Biochemist: The target is a DUF6894 family protein from an unclassified Bradyrhizobium, possibly just one domain of it.

Target sequence: MARYFFHSKNGKVTLDEEGLELADIDAVREEAYFFGRETVWATPVSEFWAGESQSVWVTDGPNATGETILRLELSATSSP

The binder is a nanobody, and this is the first parent.

Starting binder sequence: EVQLVESGGGLVQAGGSLRLSCVASGISIYLHLMAWYRQPPGNERDWVATILMEQTTYADSVKGRFTVSRDNAKNTLYLQMNSLEPEDTATYYCWDMRSDIWGQGTLVTVSS

Folding the sequences together gives this model.
């Protein structure tokens, strides 16, 4: 068990101060997957296609301090 | 068993205020995308507000009057409804996107 902190960028940066106790890296990956999905869902369609990448990353310290444990990035492109 | 239970509905005069609660059990709602919906009598369920961490969004019809928030320690989602209008009369539901679970609803009646 360790405490992990989940941050997002979806046009706006949101840093996690509270964190979540998780058993292992598999639990961290699962949580990041769902949090990432929900972060994308929360992004307005027009902003999603505006070309900025969206990301979720996990650290071992609050407010994006400490070591980055994992990062999910999503970019969208379309032909003109 | 995952459950969401709404409360706080009732009869209120136009211009009044209510605060709805949605208590989650069987799951932690921390980091979850949560939403409030409402179903006016004889109509379909309409989106009201969404919250993900500190990010909130609102339907145009309630913007400036309603505020969604949550208390992670109590595993509870709130909807503060101010300046209520008869058109706000509906059954209000909370929804957790991750589990796709809905509460049973709480009735709000706004009289003129």

Structural biologist: Nothing here was measured: the structures and the effects on binding are all computed predictions. Numbering runs sequentially along each chain, not by an antibody scheme.

Biochemist: Start with L33V, in the binder's CDR1. The parent's L33 makes a backbone H-bond to the target's E38 and rests against E38, W41 and A42. Is the L33V design predicted to bind worse than the parent?

Structural biologist: Yes, it is predicted to be worse, so L33 stays. V33 keeps the backbone H-bond and still touches the target's E38 and W41, but loses A42. The likely reason is size: valine is smaller than leucine and fills less of this nonpolar spot.

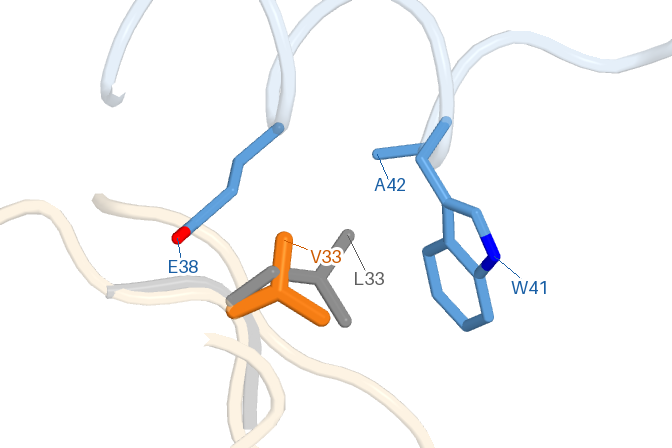
Close-up of L33V beside the target's E38, W41 and A42, with the old side chain in gray, the new one in orange and the target's residues in blue. Here and below, any dashes link polar atoms that lie close in one sampled model; the discussion ignores those that don't recur across predictions.

Biochemist: Same binder position, now L33Q. The parent's leucine still has that backbone H-bond to the target's E38 and its contacts with E38, W41 and A42. Would swapping in L33Q improve the predicted binding?

Structural biologist: No, the prediction is a setback, and the parent is unchanged. Q33 keeps the backbone H-bond but its side chain touches only the target's E38, with W41 and A42 both lost. I infer that a polar side chain is a poor match for those two nonpolar neighbors.

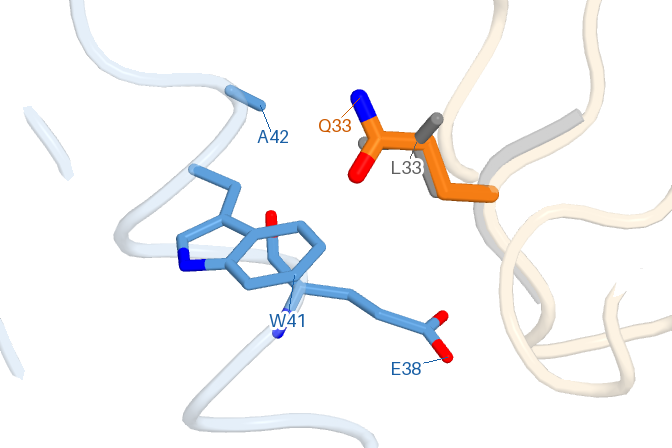
Close-up of L33Q, with the target's E38, W41 and A42.

Biochemist: Next is a pair in the binder's CDR3, M97L/R98E. In the parent, M97 lies against the target's E38 and W41, while R98 forms salt bridges with E31 and E38 and touches F34. Is this design predicted to hold the target any differently?

Structural biologist: Yes, it is predicted to lose hold, and by a large margin. The model gives no trustworthy placement for the new side chains, so there are no new contacts to read. A plausible cause is charge: R98E puts an acid where the parent's arginine met two target acids. Still, the mutations came together, so M97L may share the blame.

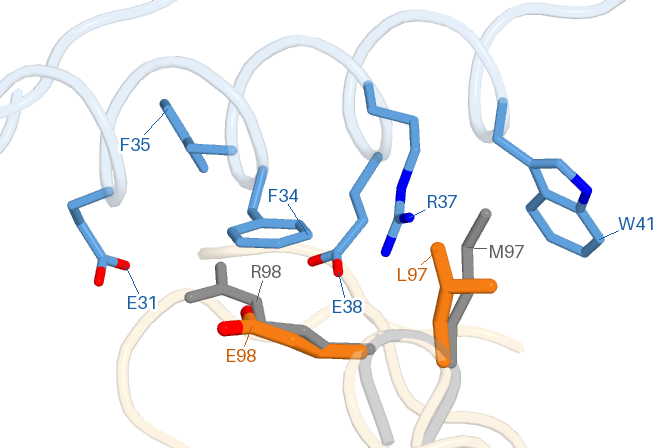
Close-up of M97L/R98E, laid onto the earlier design's pose, with the target's E31, F34, F35, R37, E38 and W41.

Biochemist: Now CDR2 of the binder, and L52I. The parent's L52 sits against the target's F35 and T39. Is L52I predicted to be worse at binding than the parent?

Structural biologist: No, it is predicted to be better, so I52 is carried forward into a new parent. I52 keeps F35 and T39 and adds contact with the target's E38, which the binder's R98 now also touches. Leucine and isoleucine are equally greasy and similar in size, so the branched shape of isoleucine probably suits this surface better.

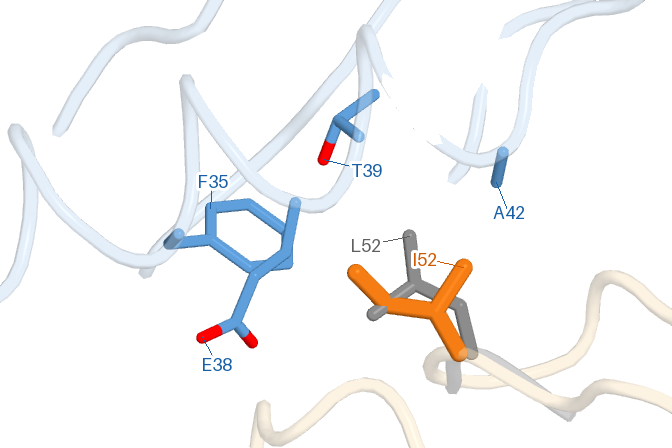
Close-up of L52I, with the target's F35, E38, T39 and A42.

Biochemist: Back to the binder's CDR1 for L31R. The parent's L31 nestles among the target's F6, E31 and F35. Is L31R predicted to disrupt binding?

Structural biologist: Yes, severely, so L31 stays. R31 does find partners: a salt bridge with the target's D16, an H-bond to the backbone of F6, and contact with F35. But the contact with E31 goes, as do H-bonds from the binder's Y30 and Q55 to the target. My inference is that placing a charged side chain beside two phenylalanines costs more than the new salt bridge returns.

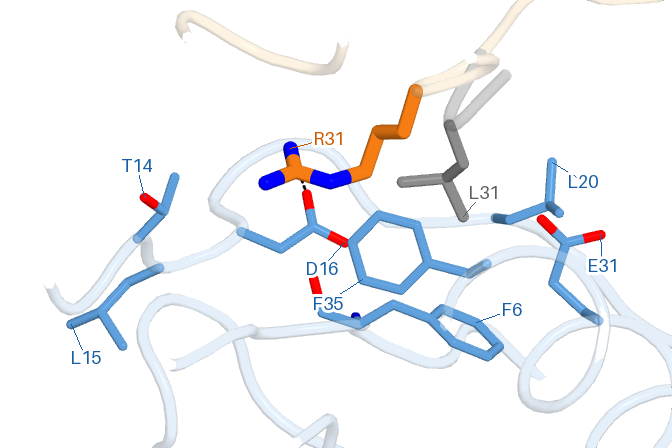
Close-up of L31R, with the target's F6, T14, L15, D16, L20, E31 and F35.

Biochemist: R98K keeps the positive charge in the binder's CDR3. The parent's R98 bridges the target's E31 and E38 and also touches F34 and E38. What is R98K predicted to do to binding?

Structural biologist: It is predicted to weaken binding greatly, and R98 is retained. K98 keeps the salt bridge with the target's E31 and the contact with F34, but its side chain no longer bridges E38; only a backbone H-bond reaches that residue. Charge alone seems not to be enough here. Arginine's larger charged group is probably better able to serve two acids at once.

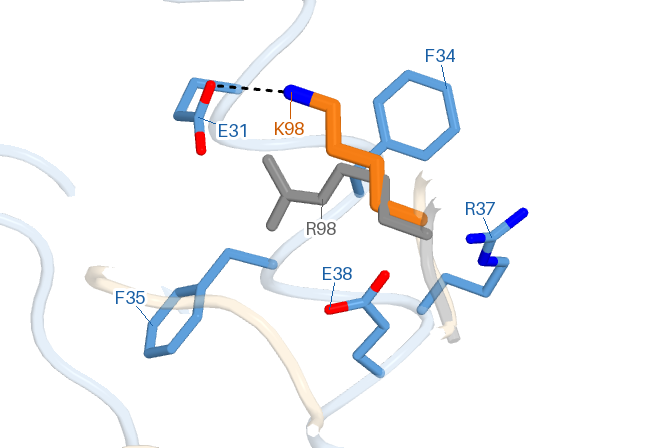
Close-up of R98K, with the target's E31, F34, F35, R37 and E38.

Biochemist: Two neighbors in the binder's CDR2 change next: I52L/M53L. The parent's I52 touches the target's F35, E38 and T39, and M53 touches T14, D16 and F35. Is this design predicted to bind worse than the parent?

Structural biologist: Yes, far worse, so both parent residues stay. L52 keeps the same three target contacts, but L53 is left with only T14, and the binder's R98 loses its packing against E38. Leucine is shorter than methionine, which may explain the lost reach at 53. The two mutations can't be separated, though the earlier gain from L52I suggests that reversing it doesn't help.

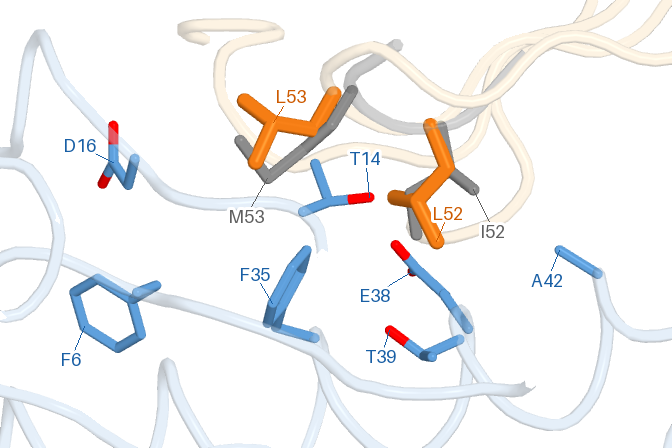
Close-up of I52L/M53L, with the target's F6, T14, D16, F35, E38, T39 and A42.

Biochemist: Y30H, in the binder's CDR1. The parent's Y30 H-bonds to the target's D16 and to the backbone of G19, and lies against D16, E18, G19 and L20. Would swapping in Y30H improve the predicted binding?

Structural biologist: Yes, the prediction is an improvement, and H30 joins I52 in the new parent. Yet H30 makes fewer contacts: it keeps the H-bond to the target's D16 and touches D16 and E18, while G19 and L20 drop away. The binder's N72 gains contact with E18. The contact list doesn't account for the gain. One tentative explanation is that histidine can carry positive charge, which would suit two acidic neighbors.

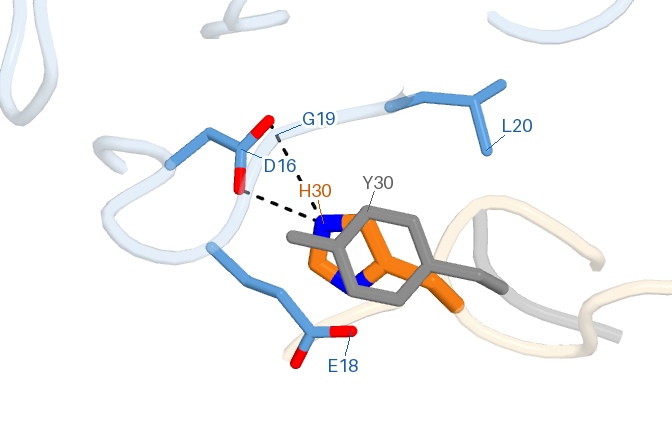
Close-up of Y30H, with the target's D16, E18, G19 and L20.

Biochemist: L33V returns with a partner, as L33V/R98N. In the parent, L33 has its backbone H-bond to the target's E38 and contacts E38, W41 and A42; R98 bridges E31 and E38 and touches F34. Is this design predicted to hold the target any differently?

Structural biologist: Yes, it is predicted to lose hold by a wide margin, so neither mutation is kept. Neither new side chain is placed reliably, so the contacts can't tell us why. Asparagine has no charge to offer the target's two acids, which probably hurts. L33V alone was also predicted worse, in an earlier parent, so the loss can't be pinned on one mutation.

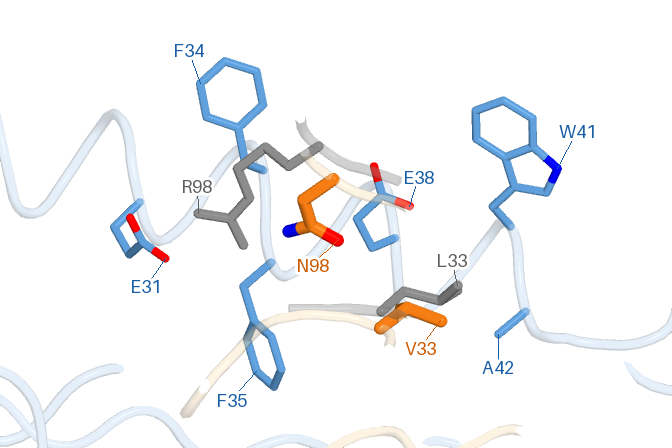
Close-up of L33V/R98N, with the target's E31, F34, F35, E38, W41 and A42.

Biochemist: L33P, alone this time. The parent's L33 is unchanged, with the backbone H-bond to the target's E38 and contacts with E38, W41 and A42. Is L33P predicted to be worse at binding than the parent?

Structural biologist: Yes, far worse, and L33 remains. P33 touches only the target's E38, and the backbone H-bond is gone. Elsewhere, the binder's I52 loses F35 and M97 loses E38. Proline has no backbone N-H to donate and is rigid, so it probably disturbs the loop as well as the local contact.

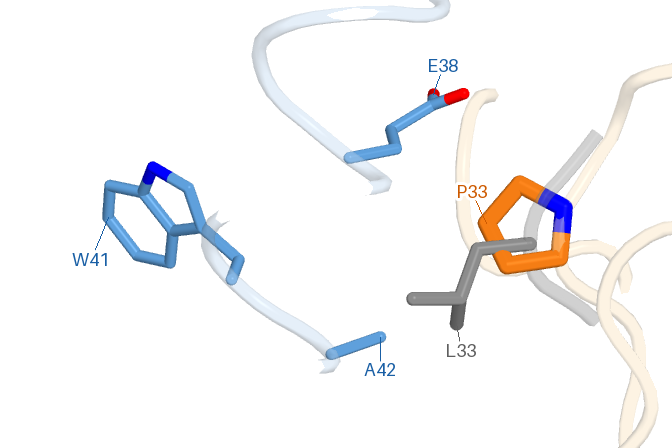
Close-up of L33P, with the target's E38, W41 and A42.

Biochemist: H32N/E54L changes one residue in CDR1 and one in CDR2 of the binder. Both sit at the edge of things in the parent: H32 comes near the target's E38 and E54 near T14, with little real contact. Is this pair predicted to disrupt binding?

Structural biologist: Yes, strongly, so H32 and E54 stay. N32 is as marginal as the histidine was, and L54 actually gains contact with the target's T14. The contacts therefore don't explain the drop, and with two mutations at once I can't say which one matters.

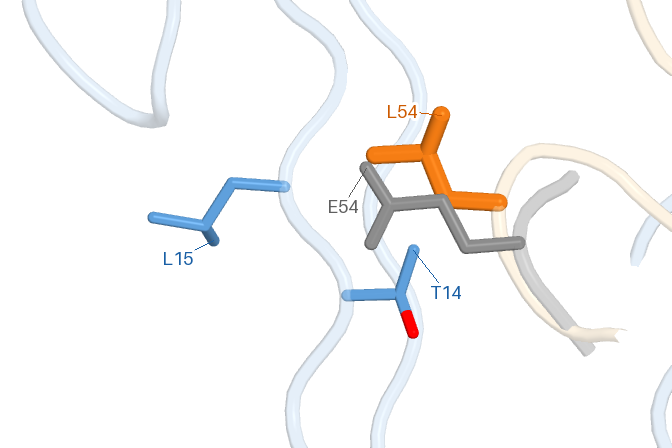
Close-up of E54L, from the H32N/E54L design, with the target's T14 and L15.

Biochemist: L31K, in the binder's CDR1. The parent's L31 still sits among the target's F6, E31 and F35. What is L31K predicted to do to binding?

Structural biologist: It is predicted to weaken binding greatly, and the parent stands. K31 has no dependable modelled position, so its contacts are unknown. As with L31R, the likely problem is a charged side chain in a place lined by the target's phenylalanines, even with the acidic E31 close by.

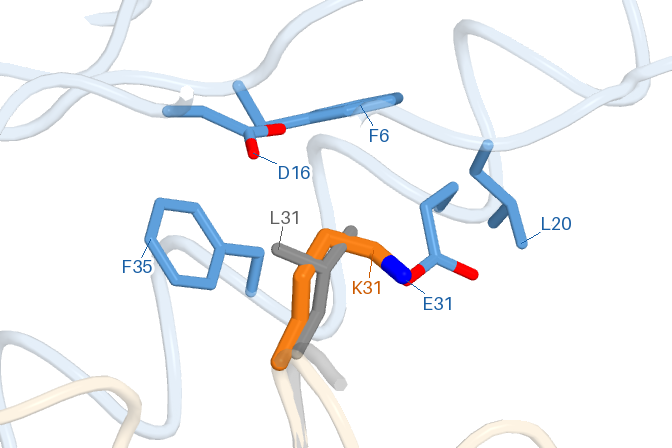
Close-up of L31K, with the target's F6, D16, L20, E31 and F35.

Biochemist: M53Y/E54Y puts two tyrosines side by side in the binder's CDR2. The parent's M53 touches the target's T14, D16 and F35, while E54 only approaches T14. Is this design predicted to bind worse than the parent?

Structural biologist: Yes, it is predicted to be worse, so M53 and E54 stay. On paper it gains: Y53 H-bonds to the backbone of the target's F6 and D16 and touches S8, T14 and F35, and Y54 rests on T14. More contacts don't bring better predicted binding here, and nothing in them shows why. The bulk of two added rings may carry a cost, but that is a guess.

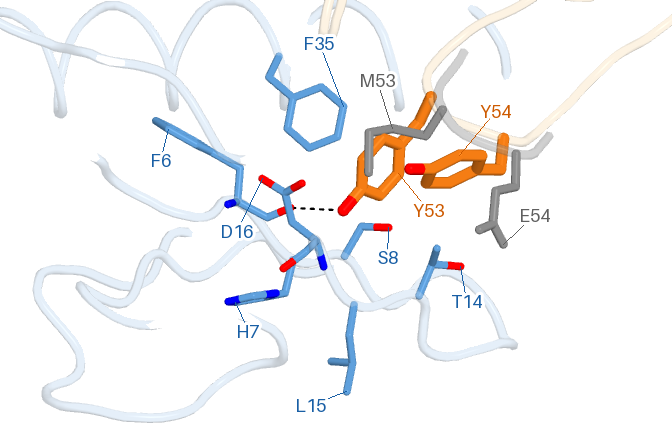
Close-up of M53Y/E54Y, with the target's F6, H7, S8, T14, L15, D16 and F35.

Biochemist: L31Q swaps the binder's leucine for something polar but uncharged. The parent residue touches the target's F6, E31 and F35. Would swapping in L31Q improve the predicted binding?

Structural biologist: No, the prediction is a large setback, and L31 holds its place. Q31 keeps all three target contacts and even adds an H-bond to E31. The likely cost is polarity: an amide has to give up water to sit against the phenylalanines, and one H-bond apparently doesn't repay that.

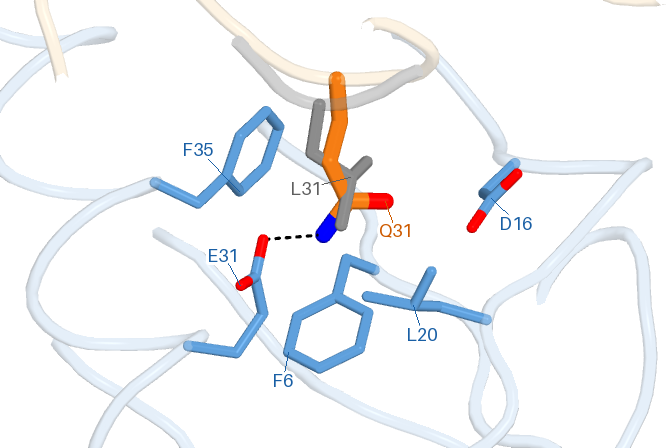
Close-up of L31Q, with the target's F6, D16, L20, E31 and F35.

Biochemist: And L31S, a much smaller polar residue? The parent's L31 has the same contacts with the target's F6, E31 and F35. Is this design predicted to hold the target any differently?

Structural biologist: Yes, it is predicted to lose hold, though not by the large margin seen with R, K or Q. L31 stays. S31 H-bonds to the target's E31 and touches F35, but F6 is lost. The binder's H30 picks up G19 and L20, while M53 loses T14. Serine offers little nonpolar surface, which fits the loss.

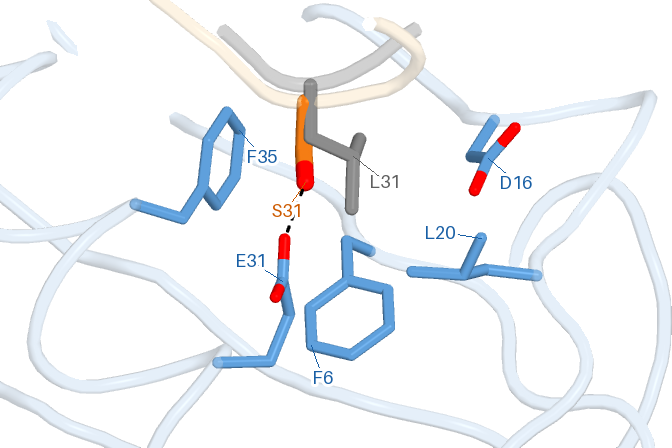
Close-up of L31S, with the target's F6, D16, L20, E31 and F35.

Biochemist: S28T is at the start of the binder's CDR1. The parent's S28 only grazes the target's L20. Is S28T predicted to be worse at binding than the parent?

Structural biologist: No, the two are predicted to be comparable, and the parent keeps S28. T28 only grazes the target's L20 too. The added methyl group makes no new contact, which fits the flat result.

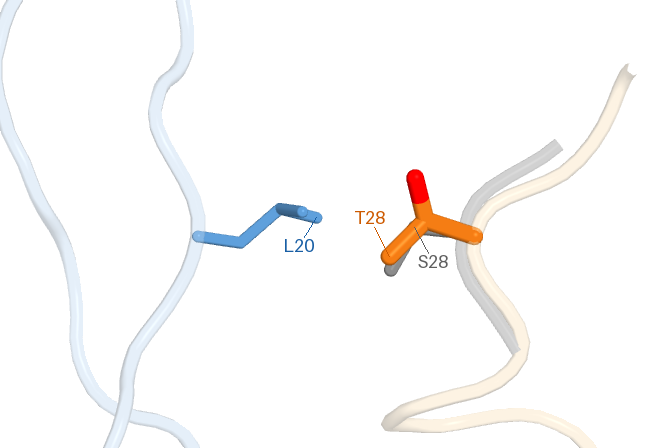
Close-up of S28T, with the target's L20.

Biochemist: L33F offers the binder a larger nonpolar side chain. The parent's L33 has the backbone H-bond to the target's E38 and touches E38, W41 and A42. Is L33F predicted to disrupt binding?

Structural biologist: Yes, it is predicted to be worse, so L33 stays. F33 reproduces every one of those contacts, backbone H-bond included, so the list doesn't explain the loss. Phenylalanine is bulkier than leucine, and the space may simply not welcome the extra size.

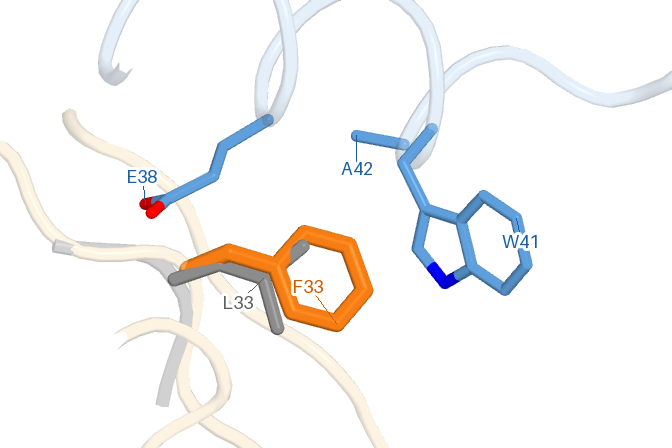
Close-up of L33F, with the target's E38, W41 and A42.

Biochemist: S28N/T57N puts an asparagine in CDR1 and another in CDR2 of the binder. The parent's S28 barely reaches the target's L20, and T57 has no steady contact with the target. What is this pair predicted to do to binding?

Structural biologist: It is predicted to strengthen binding, and both asparagines are carried forward. N28 now rests on the target's L20, and N57 H-bonds to the backbone of A42. Asparagine's polar amide can form H-bonds, which fits the new link at 57. The pair was never split, so the credit can't be divided.

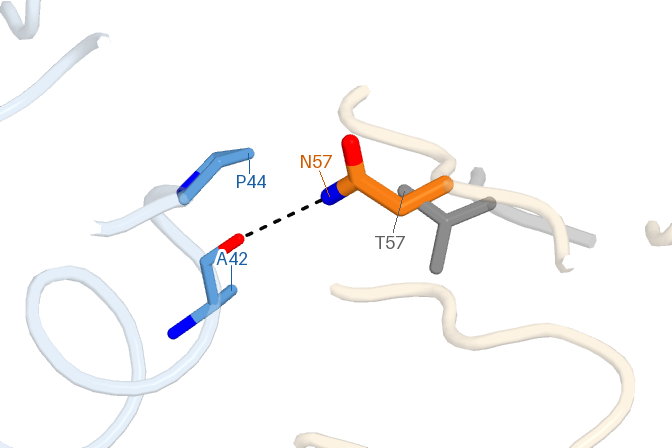
Close-up of T57N, from the S28N/T57N design, with the target's A42 and P44.

Biochemist: L33K/R98F moves the positive charge from the binder's CDR3 to its CDR1. The parent's L33 has its backbone H-bond to the target's E38 and touches E38, W41 and A42; R98 bridges E31 and E38 and touches F34. Is this design predicted to bind worse than the parent?

Structural biologist: Yes, far worse, and both parent residues stay. The model can't place either new side chain with any certainty. Phenylalanine can't form the salt bridges that arginine made, and lysine brings charge to a largely nonpolar spot. Either could be responsible, or both.

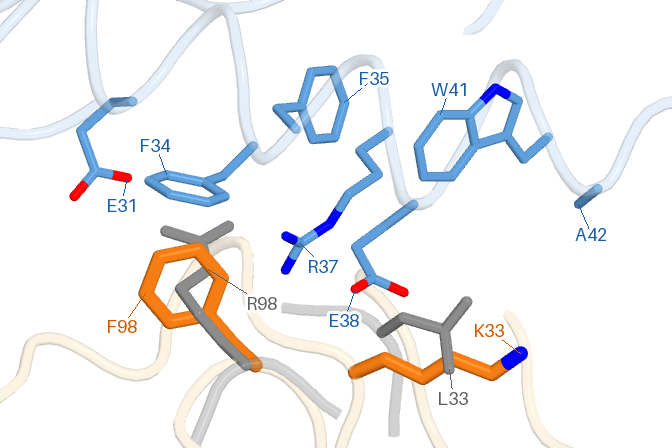
Close-up of L33K/R98F, with the target's E31, F34, F35, R37, E38, W41 and A42.

Biochemist: So which design is the overall best?

Structural biologist: The parent as it now stands, with S28N, Y30H, L52I and T57N together. It is predicted to bind far better than the starting design, and its modelled interface is confident.

Final binder sequence: EVQLVESGGGLVQAGGSLRLSCVASGINIHLHLMAWYRQPPGNERDWVATIIMEQTNYADSVKGRFTVSRDNAKNTLYLQMNSLEPEDTATYYCWDMRSDIWGQGTLVTVSS

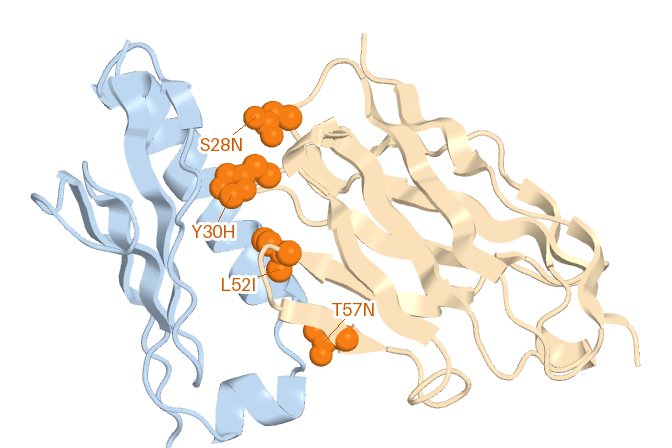
The whole final complex, with the target in pale blue, the binder in pale orange and the side chains that differ from the start shown as orange spheres.

Biochemist: What does this target want from a binder, then?

Structural biologist: The predictions favor a nonpolar core flanked by charged and polar contacts. At binder position 31, facing the target's F6, E31 and F35, they favor leucine; R, K, Q and S all lose, even when they gain an H-bond or salt bridge. At 33, by the target's E38, W41 and A42, leucine again does best: V, Q, F and P each lose alone, with proline the most damaging. At 52, isoleucine is preferred to leucine.

Biochemist: And the charged part?

Structural biologist: R98 in the binder answers the target's E31 and E38. Lysine alone is predicted to be far worse there, so the favored choice is arginine, not just any positive charge. E, N and F also appear in designs that fare badly, but always beside another mutation. Near the target's D16 and E18, histidine at 30 is favored over tyrosine.

Biochemist: What is less certain?

Structural biologist: Asparagines at 28 and 57 look helpful as a pair, with no verdict on either alone. Methionine at 53 is the safer choice, but its replacements, L and Y, were each tested with a second mutation. The same caution covers 54 and 97. Q55 and N72 H-bond to the target in the final model, but were never varied.

Biochemist: And what should a designer avoid?

Structural biologist: The predictions advise against polar or charged side chains at 31 and 33, proline at 33, and any loss of the arginine at 98. They also warn against counting contacts: L33F kept them all and L31Q added one, yet both are predicted to bind worse, while Y30H gave some up and is predicted to bind better.